User: My target is RluF, a dual-specificity RNA pseudouridine synthase from Candidatus Pelagibacterales. Where does my nanobody sit on it?

Target: MMHKKIRIAKLLANYNQGSRRRIEELIKNNKVIVNKHTINSPVTFVNTDDEIFVNNRKVKFEKKLKVFKFYKPKNIICSKAKQDNKDIIYDIIPKKFKNFIFAGRLDYNSEGLMILTNSSKITRTLELPKNKFPRTYQVRVYGDCNLKNIKEKSKGSIINGKKYLPFRFVLNSKIKKNTNLEITLFEGKKNEIKEIFKSIKLQVNKLKRVKYGPFCLNRMKPLDIKEITNSEFKEYENYIRKQKG

Starting nanobody: QVQLVESGGGSVQAGGSLRLSCAASGTGGIIIRMGWFRQAPGKEREGVAALGVASENTYYADSVKGRFTVSLDNAKNTVYLQMNSLKPEDTALYYCAARAVYRPPDGFTSLYQYWGQGTQVTVSA

Predicted complex (target, then binder):
Amino acid sequence: MMHKKIRIAKLLANYNQGSRRRIEELIKNNKVIVNKHTINSPVTFVNTDDEIFVNNRKVKFEKKLKVFKFYKPKNIICSKAKQDNKDIIYDIIPKKFKNFIFAGRLDYNSEGLMILTNSSKITRTLELPKNKFPRTYQVRVYGDCNLKNIKEKSKGSIINGKKYLPFRFVLNSKIKKNTNLEITLFEGKKNEIKEIFKSIKLQVNKLKRVKYGPFCLNRMKPLDIKEITNSEFKEYENYIRKQKG
Amino acid sequence: QVQLVESGGGSVQAGGSLRLSCAASGTGGIIIRMGWFRQAPGKEREGVAALGVASENTYYADSVKGRFTVSLDNAKNTVYLQMNSLKPEDTALYYCAARAVYRPPDGFTSLYQYWGQGTQVTVSA
């Protein structure tokens, strides 16, 4: 796809090389090189396919977008720095992803779907509370499970001073004191599912996120990394388009 | 279960070099980290070096930085510890350890679930 050429000061300002005024000053001072040619005119048209240097530093345009699904195993911290001698998430993924960022943080003892991408815009979009991307979990609880109590909490709750939004749930099975549920949240508050069930005297024994917005874990195994499908990306774009009202 | 077999220990004069090997075999989940530990007589066991299997990130104790290098041969499931500029203070029983993703660690002192029998390194003045 050929990108339309625009004035160089506008392009470079869009890529954090300075204000348009400052960039025009740099051009006047012969500090800007386009395709191995020093320019001195602000009426120079470029796009991201051109090789541009400012102050002898090559301007880096955004890399091709890459978005991956990752199956986070249990007992891994979603942080860049080690805490309490626990394994961190960047220690367990291939080094080629060291500059990628995660979206959809999971608690230490939780497992399942996270998003791994080279786009900070996508991570912010996925996590921004107003966008309310649904997160679907497979949950197993232990105890005397009364679905009426779960139904009441599903309408929204305040637990220990913290407000939790309404959620959806589906009963999958119940065997003795073990109850398997599918729960869909529309927010990403820390320990939300565990705190909700604790408030009705149920212990969460399994907590696995299987869906985040259009992205599904499917048959992925722990530590698997798979690029999202074109269909998943199209569904993501459609969701964001609908959010722009 | 995962079995770890160390080799390459021995005696060397100060300033010399040794290379330890640790071959991993068996089943017990996906190994995500391998490390080297050492214990001198009358002292507590201490971490020496570690390596993330997928990330290839390495970690070293301050006492060995610049002298020791940990590396991994994925084809042989073998981790190495290259020890250069050895000092008498490096004399210890050296252990290989591994952490797998399918077993939770038990607290701070038990981050690794699998341990080798150890190989002796002796550095004479």

Expert: It covers a helical stretch and nearby loops, where the target offers acidic Asp87 and Asp91, nonpolar Pro73, Ile92, Ile93, Pro222 and Leu223, and basic Lys82 and Lys95. All structures and outcomes here are computed, not measured. Each candidate is compared with the parent, the best design so far.

User: Judge R33N/R99N: does binding drop?

Expert: Yes, predicted binding drops. Both arginines, in CDR1 and CDR3 respectively, form salt bridges with target Asp87. Neutral asparagines cannot, which may explain why no reliable pose emerges.

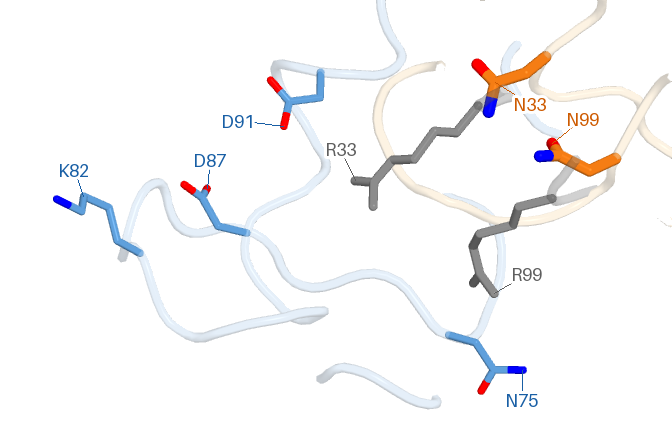
R33N/R99N near target Asn75, Asp87 and Asp91, with old side chains gray, new ones orange and target residues blue. In every panel, a dashed line is a polar contact in that particular model; only those that persist from model to model count as bonds in the text.

User: Does G52F/S110G bind more tightly than the parent?

Expert: Yes, it is predicted to bind far more tightly, and becomes the parent. In CDR2, Gly52 only grazes target Asp91, whereas Phe52 rests against Asp87, Asp91 and Ile92. The pose shifts, and binder Val101 gains target Pro222 and Leu223. CDR3 position 110 makes no lasting contact either way, so the ring filling a gap is the likelier cause, though neither substitution is tested alone.

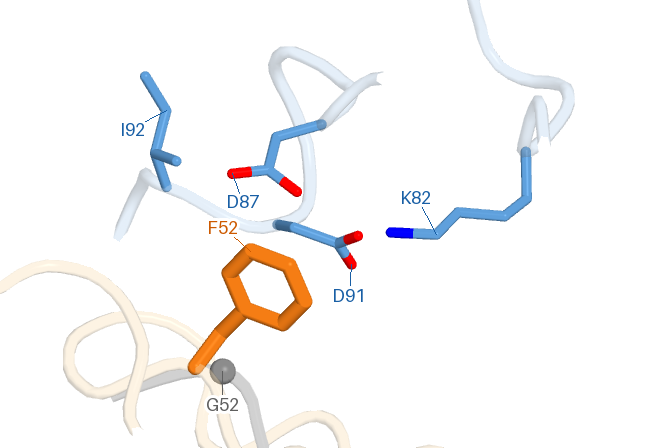
G52F beside target Lys82, Asp87, Asp91 and Ile92.

User: Would I regret ordering S55H/R99H?

Expert: Probably; modelled binding gets far worse, with no dependable pose. CDR2's Ser55 hydrogen-bonds to the target backbone at Asp91 and Ile93, while binder Arg99 holds Asp87 and the backbone of Lys74 and Asn75. Histidine may crowd the first site and lack the reach and charge for the second.

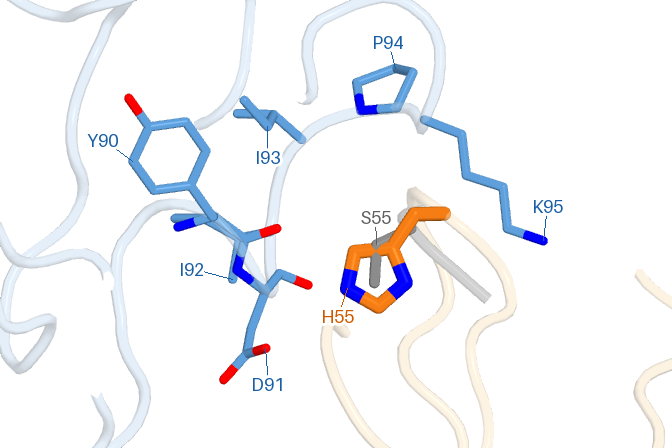
S55H beside target residues Tyr90 through Lys95.

User: Is F52I/S55R an upgrade?

Expert: No, a large predicted downgrade, and the nanobody cannot be placed with confidence. Isoleucine may fit poorly where the flat ring meets target Asp87, Asp91 and Ile92, and arginine may be too bulky for serine's spot against Asp91.

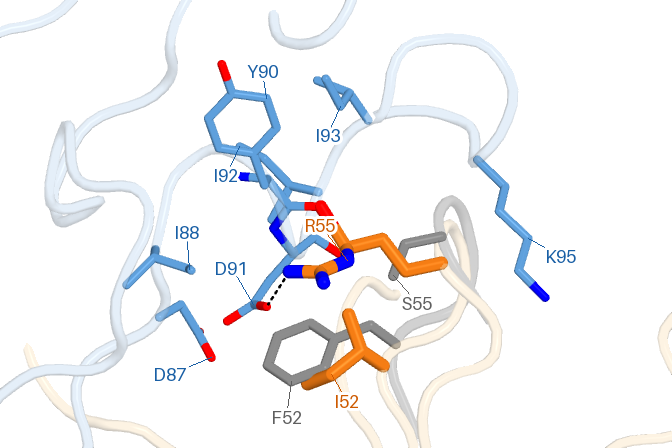
F52I/S55R near target Asp87, Asp91, Ile92 and Ile93.

User: Judge R33E/P105H: does binding drop?

Expert: No, it holds about steady in the prediction, and the parent stays. Binder Glu33 loses the bridge to target Asp87, while CDR3's His105 brushes target Lys86, where proline had no stable contact. In a shifted pose, binder Ala54 and Asn57 gain hydrogen bonds to the target backbone, possibly compensating.

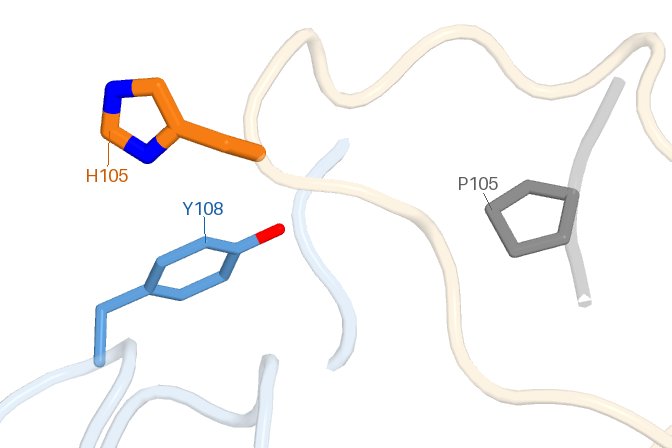
P105H near target Tyr108, with the old binder laid onto the new pose.

User: Does F52R/S55N/Y59G/Y102W bind more tightly than the parent?

Expert: No; computed binding is far weaker. Binder Arg52 bridges to target Asp87 and Asp91, but leaves Ile92 and sits near positively charged Lys82. In CDR2, Gly59 loses tyrosine's hold on target Lys82 and Asp91, and Asn55 moves to target Tyr90 and Lys95. CDR3's Trp102 gains target Pro222, but the new contacts apparently cannot replace the old.

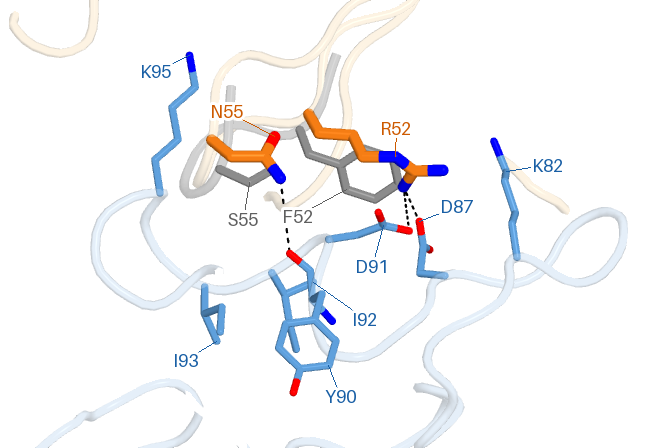
F52R/S55N among target Lys82, Asp87, Tyr90, Asp91 and Lys95.

User: Is A54L/V101W something I'd regret ordering?

Expert: Probably; predicted binding gets worse. Both larger residues keep their target partners: Ile92, Ile93 and Pro94 for binder position 54, and Pro73, Pro222 and Leu223 for 101. Contacts with target Lys95 appear, while binder Arg99 loses its bond to Asn75. These exchanges do not clearly explain the decline.

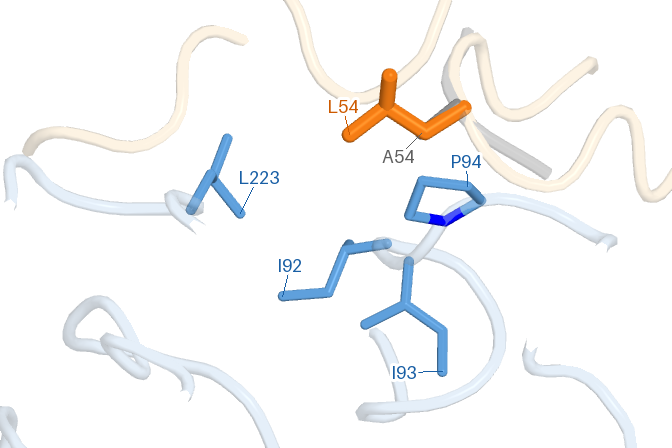
A54L beside target Ile92, Ile93, Pro94 and Leu223.

User: Is R33Y/A54F an upgrade?

Expert: No, a large computed downgrade, without a trustworthy pose. Tyrosine cannot form the salt bridge to target Asp87, and phenylalanine may overfill alanine's place against target Ile92, Ile93 and Pro94.

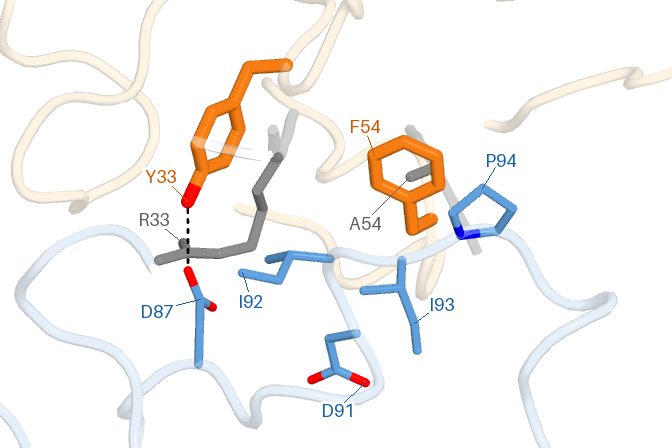
R33Y/A54F near target Asp87, Ile92, Ile93 and Pro94.

User: Judge F52H/E56D/N57F/Y59H: does binding drop?

Expert: Yes, it is expected to drop. The pose shifts, and binder His52 keeps only target Asp91 among phenylalanine's partners. Binder Asp56 loses the bridge to target Lys95, and positions 57 and 59 lose their hydrogen bonds to Asp91. CDR2's grip seems to loosen broadly.

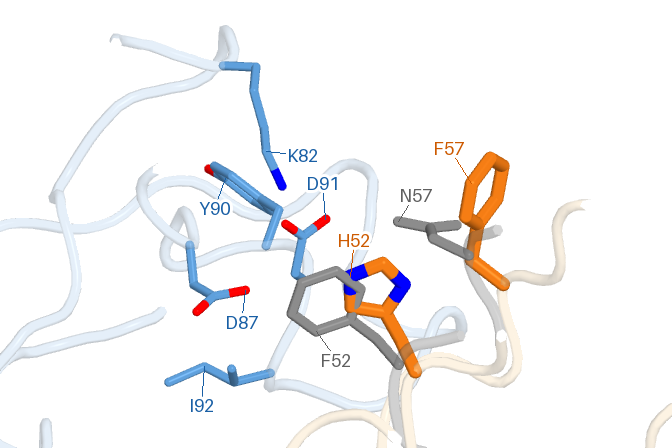
F52H/N57F near target Asp87, Tyr90, Asp91 and Ile92.

User: Does R33D/Y59T bind more tightly than the parent?

Expert: No; modelled binding is much weaker. Binder Asp33 gives up target Asp87, and Thr59 loses Asp91 and scarcely reaches Lys82. Since an earlier candidate tolerates an acid at 33, losing tyrosine may matter more, though the effects are not separated.

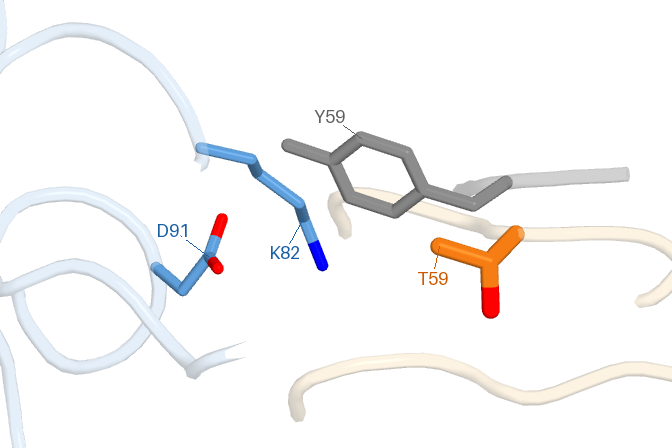
Y59T beside target Lys82 and Asp91.

User: Would I regret ordering F52R/N57S/R99M/L111F?

Expert: Probably; predicted binding gets far worse, and no convincing pose remains. The substitutions disturb binder Phe52's packing, Asn57's bond to target Asp91, Arg99's bridge to target Asp87 and, in CDR3, Leu111's contact with target Asn85. Any could contribute.

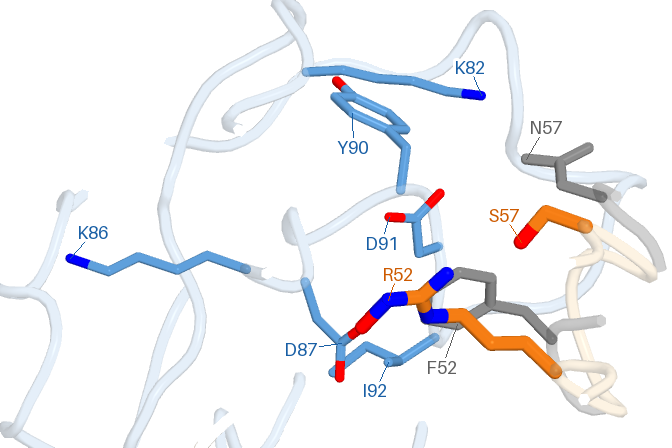
F52R/N57S near target Lys82, Asp87, Asp91 and Ile92.

User: Is F52Y/S55G an upgrade?

Expert: No, a predicted downgrade. Binder Tyr52 adds hydrogen bonds to target Lys82 and Asp87 but leaves Ile92. Binder Gly55 keeps only backbone bonds, and Tyr59 loses target Asp91. The added hydroxyl may not repay the lost packing.

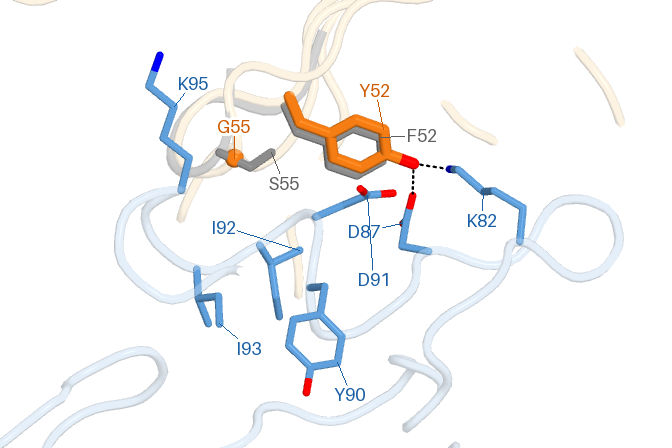
F52Y/S55G among target Lys82, Asp87, Asp91, Ile92 and Ile93.

User: Judge R33K/F108D: does binding drop?

Expert: No, computed binding climbs, making this the parent. Binder Lys33 keeps the salt bridge to target Asp87 and also packs against it, although binder Ile32 loses target Ile92. CDR3 position 108 has no persistent contact before or after. Lysine may fit better, but either substitution could be responsible.

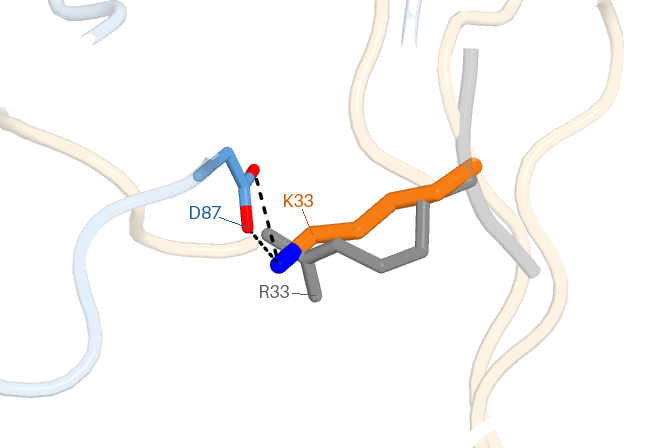
R33K beside target Asp87.

User: Does G29D/E56G/A100G/Q113S bind more tightly than the parent?

Expert: Yes, it is predicted to, and it becomes the parent. Binder Gly56 loses the bridge to target Lys95, while positions 29 in CDR1 and 100 and 113 in CDR3 remain without stable contacts. Binder Ile32 and Tyr102 regain target Ile92 and Pro222 respectively, so the benefit may come indirectly, from loops settling differently.

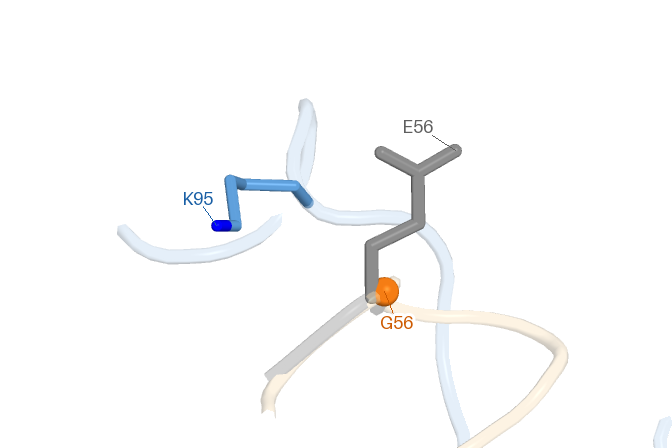
E56G beside target Lys95.

User: Is F52L/R99A something I'd regret ordering?

Expert: Probably; modelled binding gets much worse. Binder Leu52 retains target Asp91 but loses Asp87 and Ile92, and binder Ala99 loses arginine's links to Lys74, Asn75 and Asp87. Both side chains are plausibly too small for their roles.

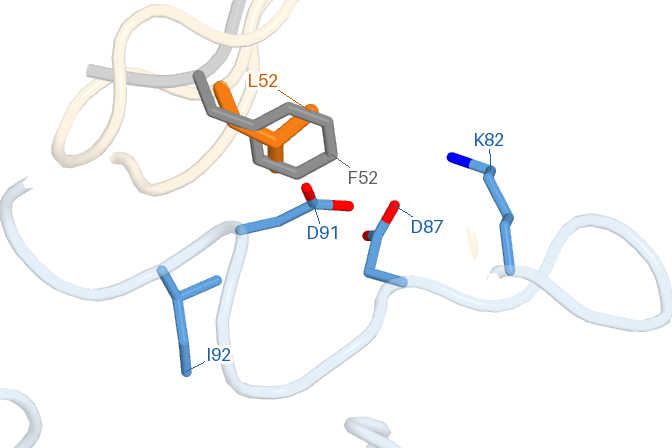
F52L near target Lys82, Asp87, Asp91 and Ile92.

User: Which design is best overall?

Expert: The one carrying G29D/R33K/G52F/E56G/A100G/F108D/S110G/Q113S. It is predicted to bind far better than the start, with a confidently modelled interface.

Final nanobody: QVQLVESGGGSVQAGGSLRLSCAASGTGDIIIKMGWFRQAPGKEREGVAALFVASGNTYYADSVKGRFTVSLDNAKNTVYLQMNSLKPEDTALYYCAARGVYRPPDGDTGLYSYWGQGTQVTVSA

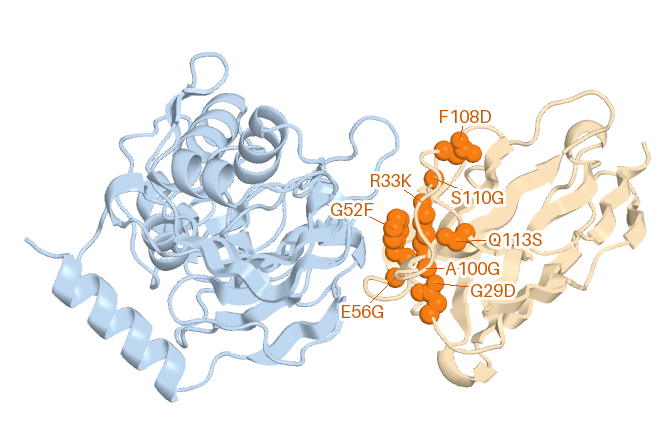
The final complex, with the target pale blue, the binder pale orange and side chains that differ from the start as orange spheres.

User: What does this target want from a binder?

Expert: The predictions favor positive charge at target Asp87, hydrogen bonds around Asp91 and nonpolar packing alongside. On the binder, that means Phe52 spanning target Asp87, Asp91 and Ile92, with Lys33 and Arg99 pairing with Asp87; the charge at 33 appears more negotiable. Small polar Ser55, Asn57 and aromatic Tyr59 donate the binder's hydrogen bonds to Asp91. Compact binder residues suit the nonpolar patches: Ala54 against target Ile92 and Ile93, and Val101 against target Pro73, Pro222 and Leu223.

The predictions disfavor replacing binder Phe52, Ser55, Asn57, Tyr59 or Arg99, or enlarging Ala54, though these lessons come from combined substitutions. They also caution against trading central packing for extra salt bridges or hydrogen bonds.